Antibody variants against ribosomal protein uL23c

The target is large ribosomal subunit protein uL23c from Gracilariaceae: MSNNKNTLALMNIIKRPILTDKTTKMVEDNKYYFAVEIKTKKSEIKQAVEKLFNVKVEKINTLIIRPQKKRIGKHTGYKSQYKKAIVKLNNKYRINLFSDN

The starting antibody Fv, with heavy (H:) and light (L:) chains each numbered sequentially: VH: QVQLVQSGAEVKKPGASVKVSCKASGYDFRFSVMHWVRQAPGQGLEWMGYIAPFFGTTKYNEKFKGKATMTSDTSASTAYMELSSLRSDDTAVYYCARALSFNNLAMAYWGQGTTVTVSS VL: DIVMTQSPSTLSASVGDRVTITCKASQSISKSLAWYQQKPGKAPKLLISDATTLQSGVPSRFSGSGSGTEFTLTISSLQPDDFATYFCQQTKSTPYTFGQGTKLEIK

Co-folded model of the target and the binder:
Amino acid sequence: MSNNKNTLALMNIIKRPILTDKTTKMVEDNKYYFAVEIKTKKSEIKQAVEKLFNVKVEKINTLIIRPQKKRIGKHTGYKSQYKKAIVKLNNKYRINLFSDN
Amino acid sequence: QVQLVQSGAEVKKPGASVKVSCKASGYDFRFSVMHWVRQAPGQGLEWMGYIAPFFGTTKYNEKFKGKATMTSDTSASTAYMELSSLRSDDTAVYYCARALSFNNLAMAYWGQGTTVTVSS
Amino acid sequence: DIVMTQSPSTLSASVGDRVTITCKASQSISKSLAWYQQKPGKAPKLLISDATTLQSGVPSRFSGSGSGTEFTLTISSLQPDDFATYFCQQTKSTPYTFGQGTKLEIK
Repeated sequence: MSNNKNTLALMNIIKRPILTDKTTKMVEDNKYYFAVEIKTKKSEIKQAVEKLFNVKVEKINTLIIRPQKKRIGKHTGYKSQYKKAIVKLNNKYRINLFSDN
Repeated sequence: QVQLVQSGAEVKKPGASVKVSCKASGYDFRFSVMHWVRQAPGQGLEWMGYIAPFFGTTKYNEKFKGKATMTSDTSASTAYMELSSLRSDDTAVYYCARALSFNNLAMAYWGQGTTVTVSS
Repeated sequence: DIVMTQSPSTLSASVGDRVTITCKASQSISKSLAWYQQKPGKAPKLLISDATTLQSGVPSRFSGSGSGTEFTLTISSLQPDDFATYFCQQTKSTPYTFGQGTKLEIK
């Protein structure tokens, strides 16, 4: 019971992979880019990645991607902001699913 | 609890296509690998490929490239496999199966199977 | 493609017997091997992953061993529920090939 609840909370931290030509090349350096929940700490991101992918994380860098202004009719607001996580894995581990084809 | 429910049996003529669905419940559909496996009558199991919705990636057994197309609809928690240009030797039971985890691709949860019969 | 060869193709045994099924890979797959049980008209059921890891809800009379190219599935004391077809599968590299199956029959 508690393990399932804890696992679901950890999965909500990791929102999506960030897959571009640049980030795909960083996989060669065992670095993986994720969009994560804005209010998470590095330690929570580490725990989530290690549990989700069964790997060991060596280093995490994060930055907040600033909100972009957007207009909806006569109103001005902000697009959702997100946190980018750059996750370096221990050399004994990889996430092979980042490799397409 | 994880459940995979597949669409019903199909009877098709040669040259037609078929789209088999696999509706998932009991887990977050995004965070999984979904395999497709076929079993021709009286035969063994044959891996066709997988889709990984979180990564937006697919892998195909080369044997089925051009024959099978695997897609998913995350909002419906459903995986699809479409078979084109059907021939009689495409007659088989088709299974969807979810991997244990991203790092253990053994097939822990299976759909009930969908029988596709191709006959004149 | 990695060819998975099971032996024997058919095995006759009695309740209470110790049964061993062998699976050979055409090249090393380390411990990336799974075992499945399939009964007629039903989907396969995962018994063992990573060559030796027993899945939840699978009776402890099932065990797996091996690494590299040679693997075994052992049933220590055969029960009536165990008469089925057994498949191995490598999960090392695509395509994730299955063995041809071993039919376990009651003697």

All structures and changes in binding described here are computed predictions, and none has been confirmed by measurement.

What does H:Asn103Tyr, in CDR-H3, do to the starting design?

Result: Computed binding goes down sharply. The asparagine hydrogen-bonds to the backbone of target Asn54, while the tyrosine variant cannot be placed reliably. A bulky ring may not fit where a short amide reaches the backbone.

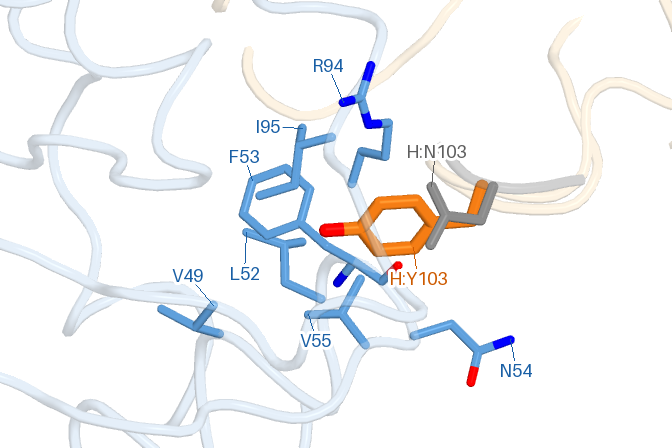
H:Asn103Tyr overlaid on the earlier pose, with the old side chain gray, the new one orange, and target residues including Phe53, Asn54 and Arg94 blue. The close-ups each come from a single predicted structure, whose polar contacts are dashed; the text follows the consensus of the predictions, so the two can differ.

What happens with H:Phe55Val in CDR-H2 and H:Phe102Asp in CDR-H3 together?

Result: The pair is predicted to be deleterious. Both rings rest against target Phe53 and Leu97, and H:Phe55 also meets Pro17, Ile95 and Phe98. The variant has no dependable pose. Lost hydrophobic contact is a likely cause, but neither replacement can be singled out.

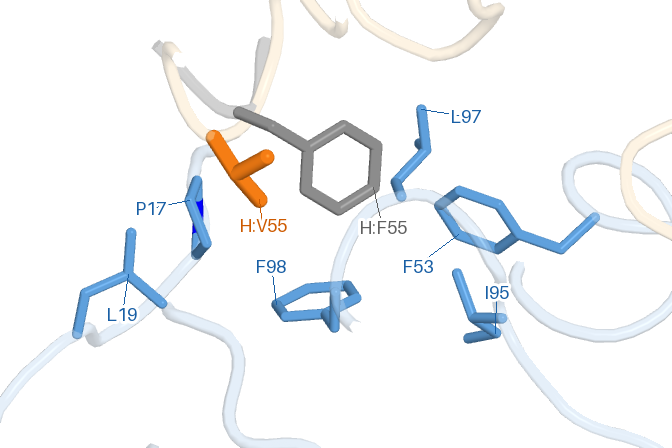
H:Phe55Val beside target Pro17, Phe53, Leu97 and Phe98.

How does H:Phe54Val, in CDR-H2, fare?

Result: Computed binding goes far down. The phenylalanine nestles among target Ile14, Lys15, Arg16, Pro17, Phe34 and Phe53. Valine is probably too short to fill this site, though its placement is uncertain.

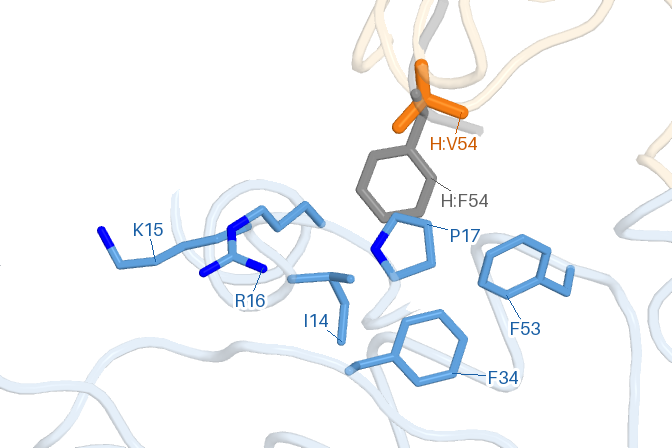
H:Phe54Val among target Ile14, Pro17, Phe34 and Phe53.

What about H:Phe54Met?

Result: It is predicted to be strongly deleterious, and no reliable pose emerges. Methionine is hydrophobic and longer than valine, so the site seems to need the flat, rigid shape of a ring as well.

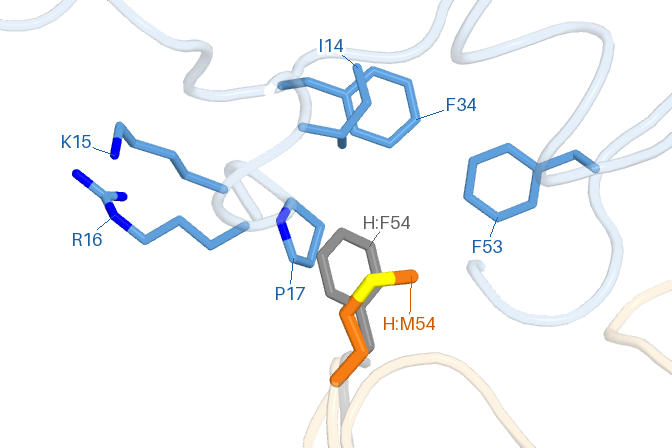
H:Phe54Met overlaid on the earlier pose, near target Pro17, Phe34 and Phe53.

What does H:Phe102Ile do?

Result: Computed binding goes up, making this the best design so far. Isoleucine keeps the contact with target Phe53 but gives up Leu97. H:Val33 also loses target Leu97, and H:Phe55 loses target Ile95. These losses do not explain the gain, though a smaller aliphatic side chain may sit more comfortably here.

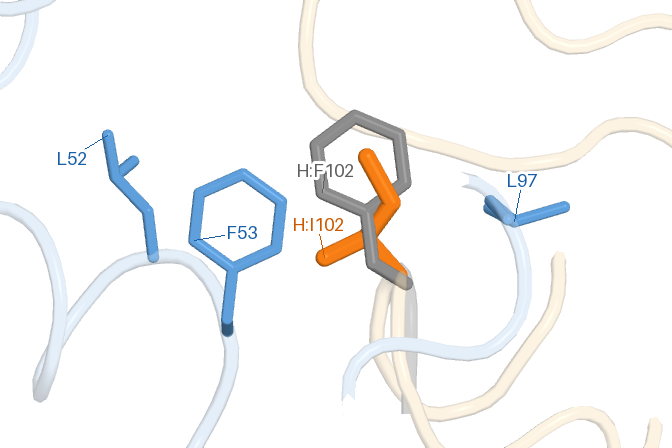
H:Phe102Ile beside target Leu52, Phe53 and Leu97.

How does that design respond to L:Ser32Glu, in CDR-L1?

Result: The replacement is predicted to be deleterious. Serine has no consistent contact with the target, and glutamate only grazes target Asn96. A charge at the interface edge may lose some hydration without gaining a partner.

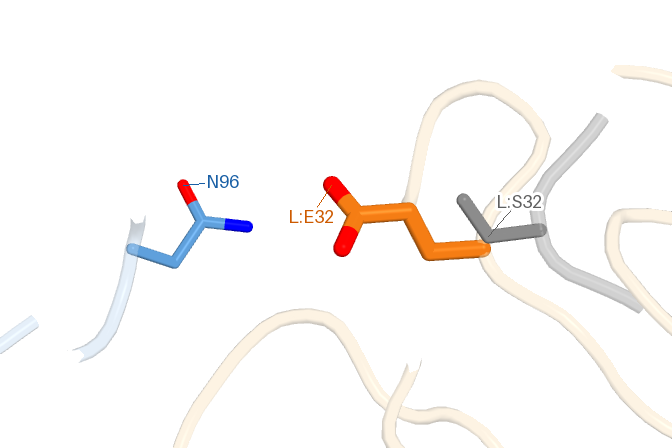
L:Ser32Glu near target Asn96.

What is the effect of H:Phe31Ile, in CDR-H1?

Result: Computed binding goes down. The ring lies against target Met11 and Leu52, whereas isoleucine reaches only Leu52. H:Arg30 gains a hydrogen bond to the backbone of target Ile14, apparently too little to offset the reduced hydrophobic cover.

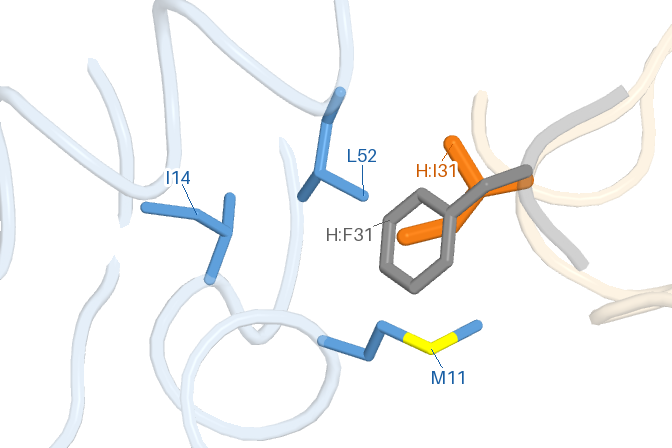
H:Phe31Ile beside target Met11, Ile14 and Leu52.

What happens when H:Arg30Tyr, in CDR-H1, accompanies H:Asn103Tyr?

Result: Together they are predicted to be strongly deleterious. In the best design so far, H:Arg30 brushes target Met11 and Asn12, while H:Asn103 rests on target Phe53 and hydrogen-bonds to the backbones of Phe53 and Arg94. The variant cannot be placed with confidence. The earlier trial of H:Asn103Tyr alone makes it the likelier cause.

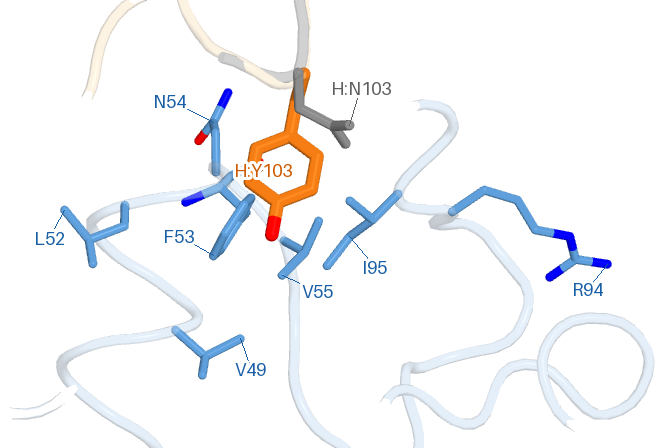
H:Asn103Tyr overlaid on the earlier pose, near target Phe53, Asn54 and Arg94.

How does H:Phe54Thr fare?

Result: Computed binding goes down steeply. The ring sits among target Ile14, Arg16, Pro17, Phe34 and Phe53, and the threonine variant finds no trustworthy pose. Small and partly polar, threonine probably leaves this largely nonpolar site unfilled.

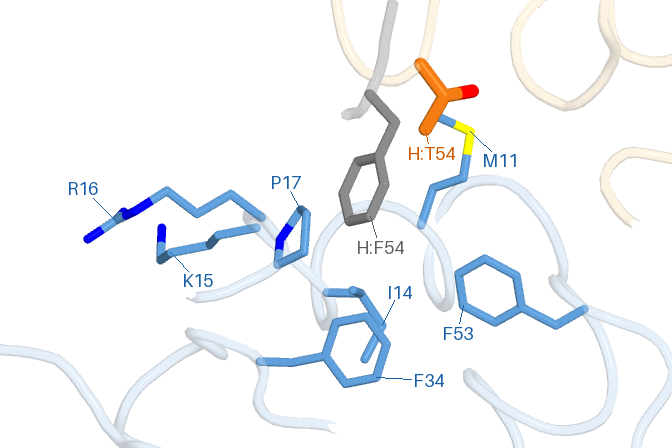
H:Phe54Thr among target Ile14, Pro17, Phe34 and Phe53.

What does H:Ile102Tyr do?

Result: It is predicted to be strongly deleterious. Tyrosine keeps target Phe53 and adds Leu97, while H:Val33 regains target Leu97 and H:Asn103 picks up target Val55. The added contacts do not account for the drop. Possibly the ring crowds the site, or its hydroxyl is buried without a partner.

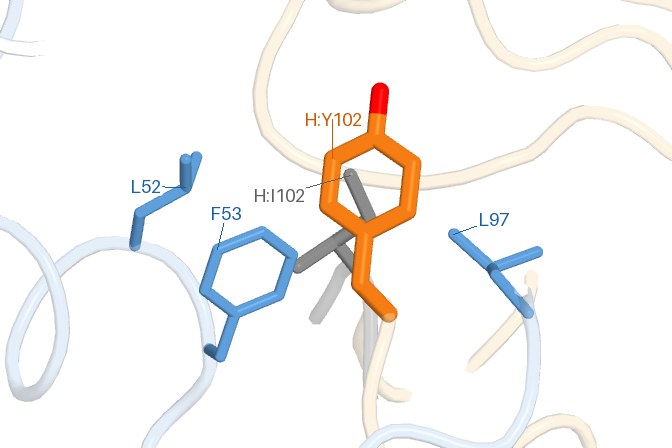
H:Ile102Tyr beside target Leu52, Phe53 and Leu97.

What about H:Arg30Trp combined with H:Ile102Leu?

Result: Computed binding goes up, and both replacements are carried forward. Tryptophan trades arginine's faint contacts with target Met11 and Asn12 for a faint one with Lys15. Leucine meets target Leu97 as well as Phe53, while H:Phe54 loses touch with target Phe53. This trial alone cannot divide the credit.

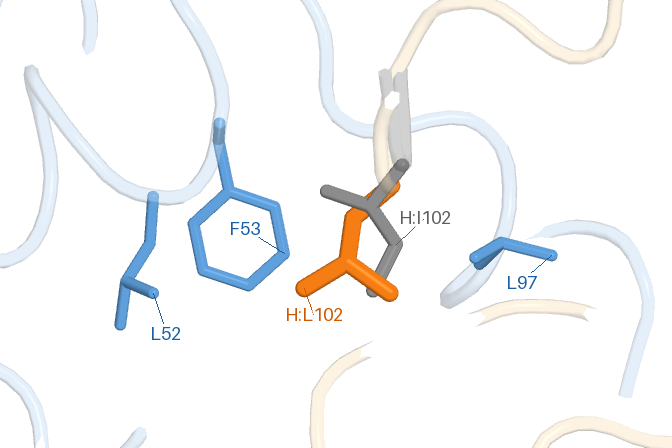
H:Ile102Leu beside target Leu52, Phe53 and Leu97.

What is the effect of H:Leu102Ile with H:Trp30 in place?

Result: Computed binding goes down, so leucine stays. Isoleucine holds target Phe53 but loses Leu97, although H:Phe54 regains target Phe53 and H:Phe55 regains target Ile95. The two side chains are the same size, so leucine's branching farther from the backbone may suit this surface better.

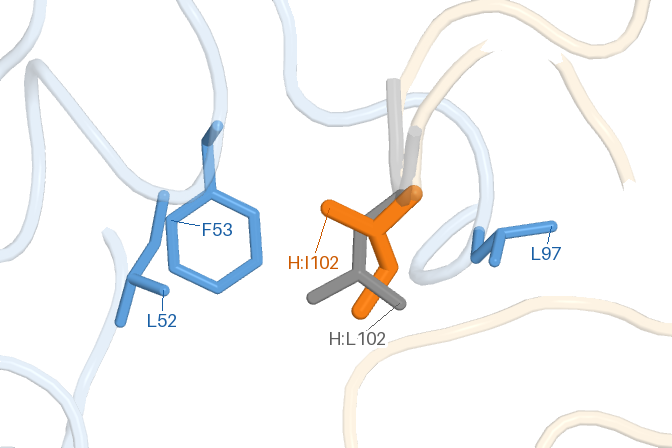
H:Leu102Ile beside target Leu52, Phe53 and Leu97.

How does H:Asn103Ser fare?

Result: The replacement is predicted to be strongly deleterious. Serine hydrogen-bonds to the backbones of target Phe53 and Asn54, but loses asparagine's bond to Arg94 and its packing against Phe53. Elsewhere, H:Val33 meets target Leu97, H:Phe55 meets target Ile95, and L:Thr94 hydrogen-bonds to target Asn101. The bridge between target Phe53 and Arg94 seems to matter more than these gains.

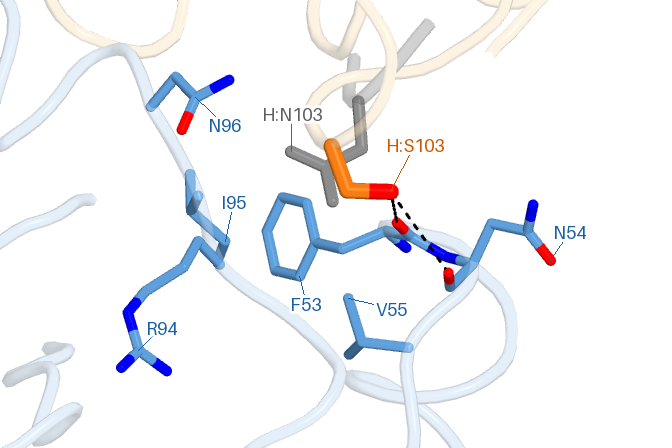
H:Asn103Ser near target Phe53, Asn54 and Arg94.

What about H:Asn103Asp?

Result: Computed binding goes far down, with no dependable pose. Aspartate resembles asparagine in shape but is charged and lacks the amide's hydrogen-bond donor, so it probably cannot make the same bonds to the backbones of target Phe53 and Arg94.

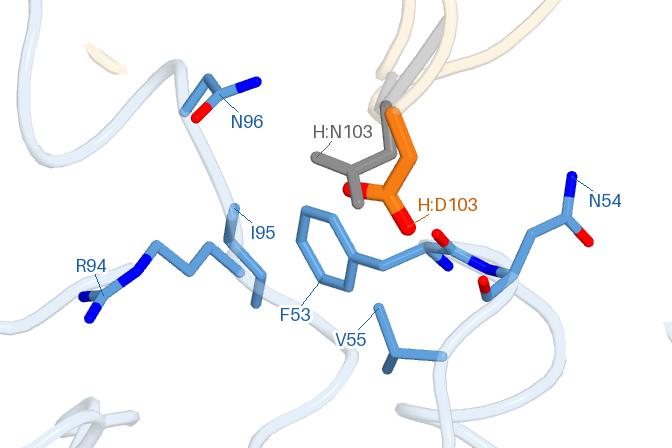
H:Asn103Asp overlaid on the earlier pose, near target Phe53, Asn54 and Arg94.

What happens with H:Phe31Tyr and H:Leu102Tyr together?

Result: The pair is predicted to be strongly deleterious. H:Phe31 covers target Met11 and Leu52, and H:Leu102 covers target Phe53 and Leu97, but the variant's pose is uncertain. Hydroxyls may suit these nonpolar patches poorly. Tyrosine at H:102 is already disfavored alone, so the share of H:Phe31Tyr is unknown.

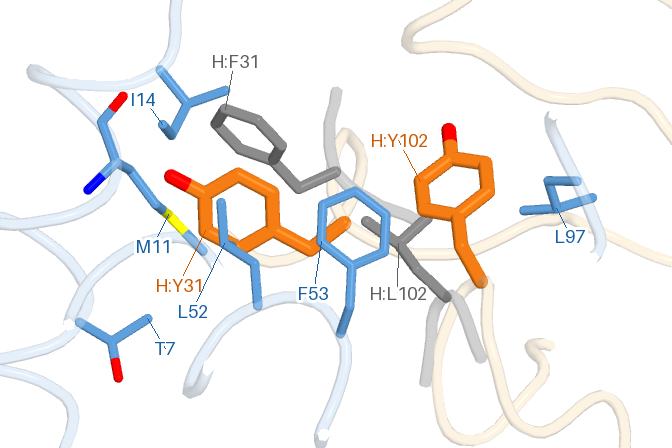
H:Phe31Tyr and H:Leu102Tyr overlaid on the earlier pose, near target Met11, Leu52, Phe53 and Leu97.

What does H:Trp30Tyr do?

Result: It is predicted to be beneficial and is kept. Where tryptophan only skims target Lys15, tyrosine hydrogen-bonds to that residue's backbone, which plausibly explains the gain. H:Phe54 also regains target Phe53, while H:Leu102 loses target Leu97.

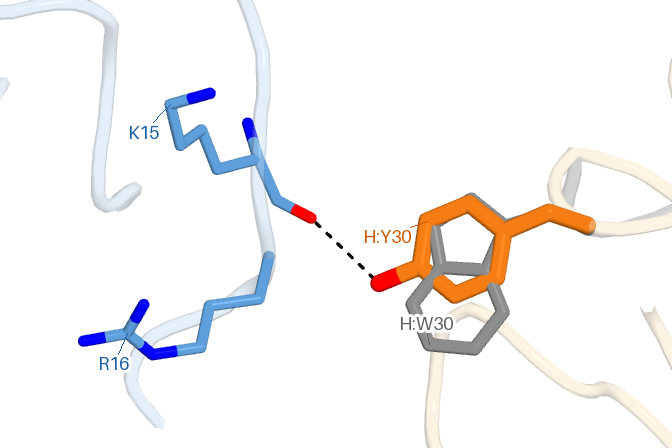
H:Trp30Tyr beside target Lys15 and Arg16.

How does H:Asn103Tyr fare alongside H:Tyr30 and H:Leu102?

Result: Computed binding goes down sharply. The amide that bonds to the backbones of target Phe53 and Arg94 is gone, and the variant cannot be placed reliably. The changes elsewhere do not appear to make room for a ring here.

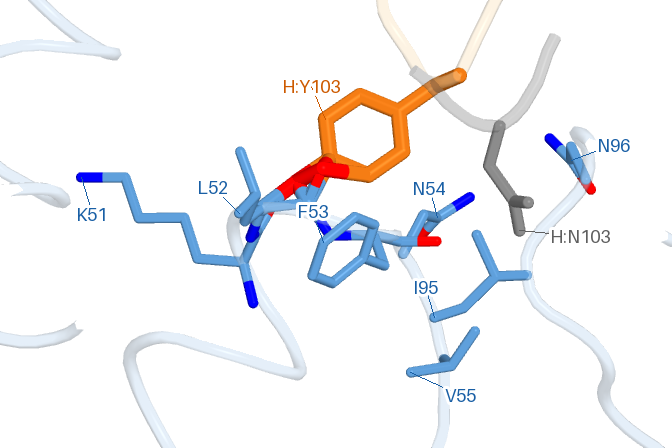
H:Asn103Tyr near target Phe53, Asn54 and Val55.

The best design overall carries H:Arg30Tyr and H:Phe102Leu relative to the start: VH: QVQLVQSGAEVKKPGASVKVSCKASGYDFYFSVMHWVRQAPGQGLEWMGYIAPFFGTTKYNEKFKGKATMTSDTSASTAYMELSSLRSDDTAVYYCARALSLNNLAMAYWGQGTTVTVSS VL: DIVMTQSPSTLSASVGDRVTITCKASQSISKSLAWYQQKPGKAPKLLISDATTLQSGVPSRFSGSGSGTEFTLTISSLQPDDFATYFCQQTKSTPYTFGQGTKLEIK

Its computed binding is far above that of the starting design, and its interface is modelled with confidence.

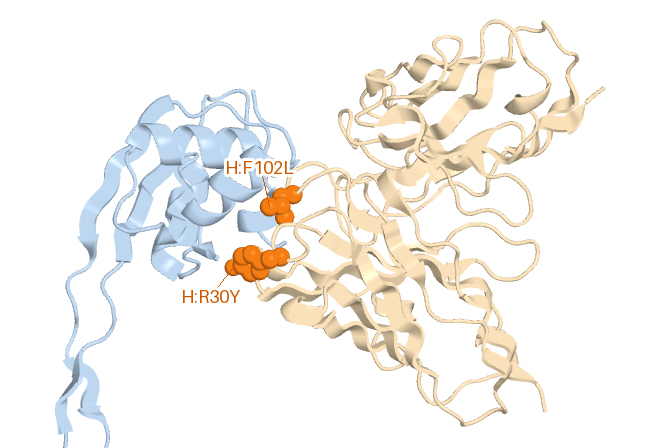
The whole final complex, with the target pale blue, the binder pale orange, and the changed side chains H:Tyr30 and H:Leu102 as orange spheres.

What does this target want from a binder?

The predictions favor hydrophobic side chains around target Phe53, supported by hydrogen bonds to the target's backbone. They favor phenylalanine at H:54, against target Ile14, Arg16, Pro17, Phe34 and Phe53, and at H:31, against target Met11 and Leu52. H:Phe55, H:Tyr50 and H:Leu105 cover target Leu97, though none is varied alone. At H:102, a medium aliphatic side chain does best, especially leucine, which meets target Leu52 and Phe53 in the final design. The favored backbone bonds come from H:Asn103, to target Phe53 and Arg94, and from H:Tyr30, to target Lys15.

The predictions disfavor valine, methionine or threonine at H:54; tyrosine, serine or aspartate at H:103; tyrosine at H:102; isoleucine at H:31; and glutamate at L:32. Shape and chemistry suited to each site appear to matter more than added contacts.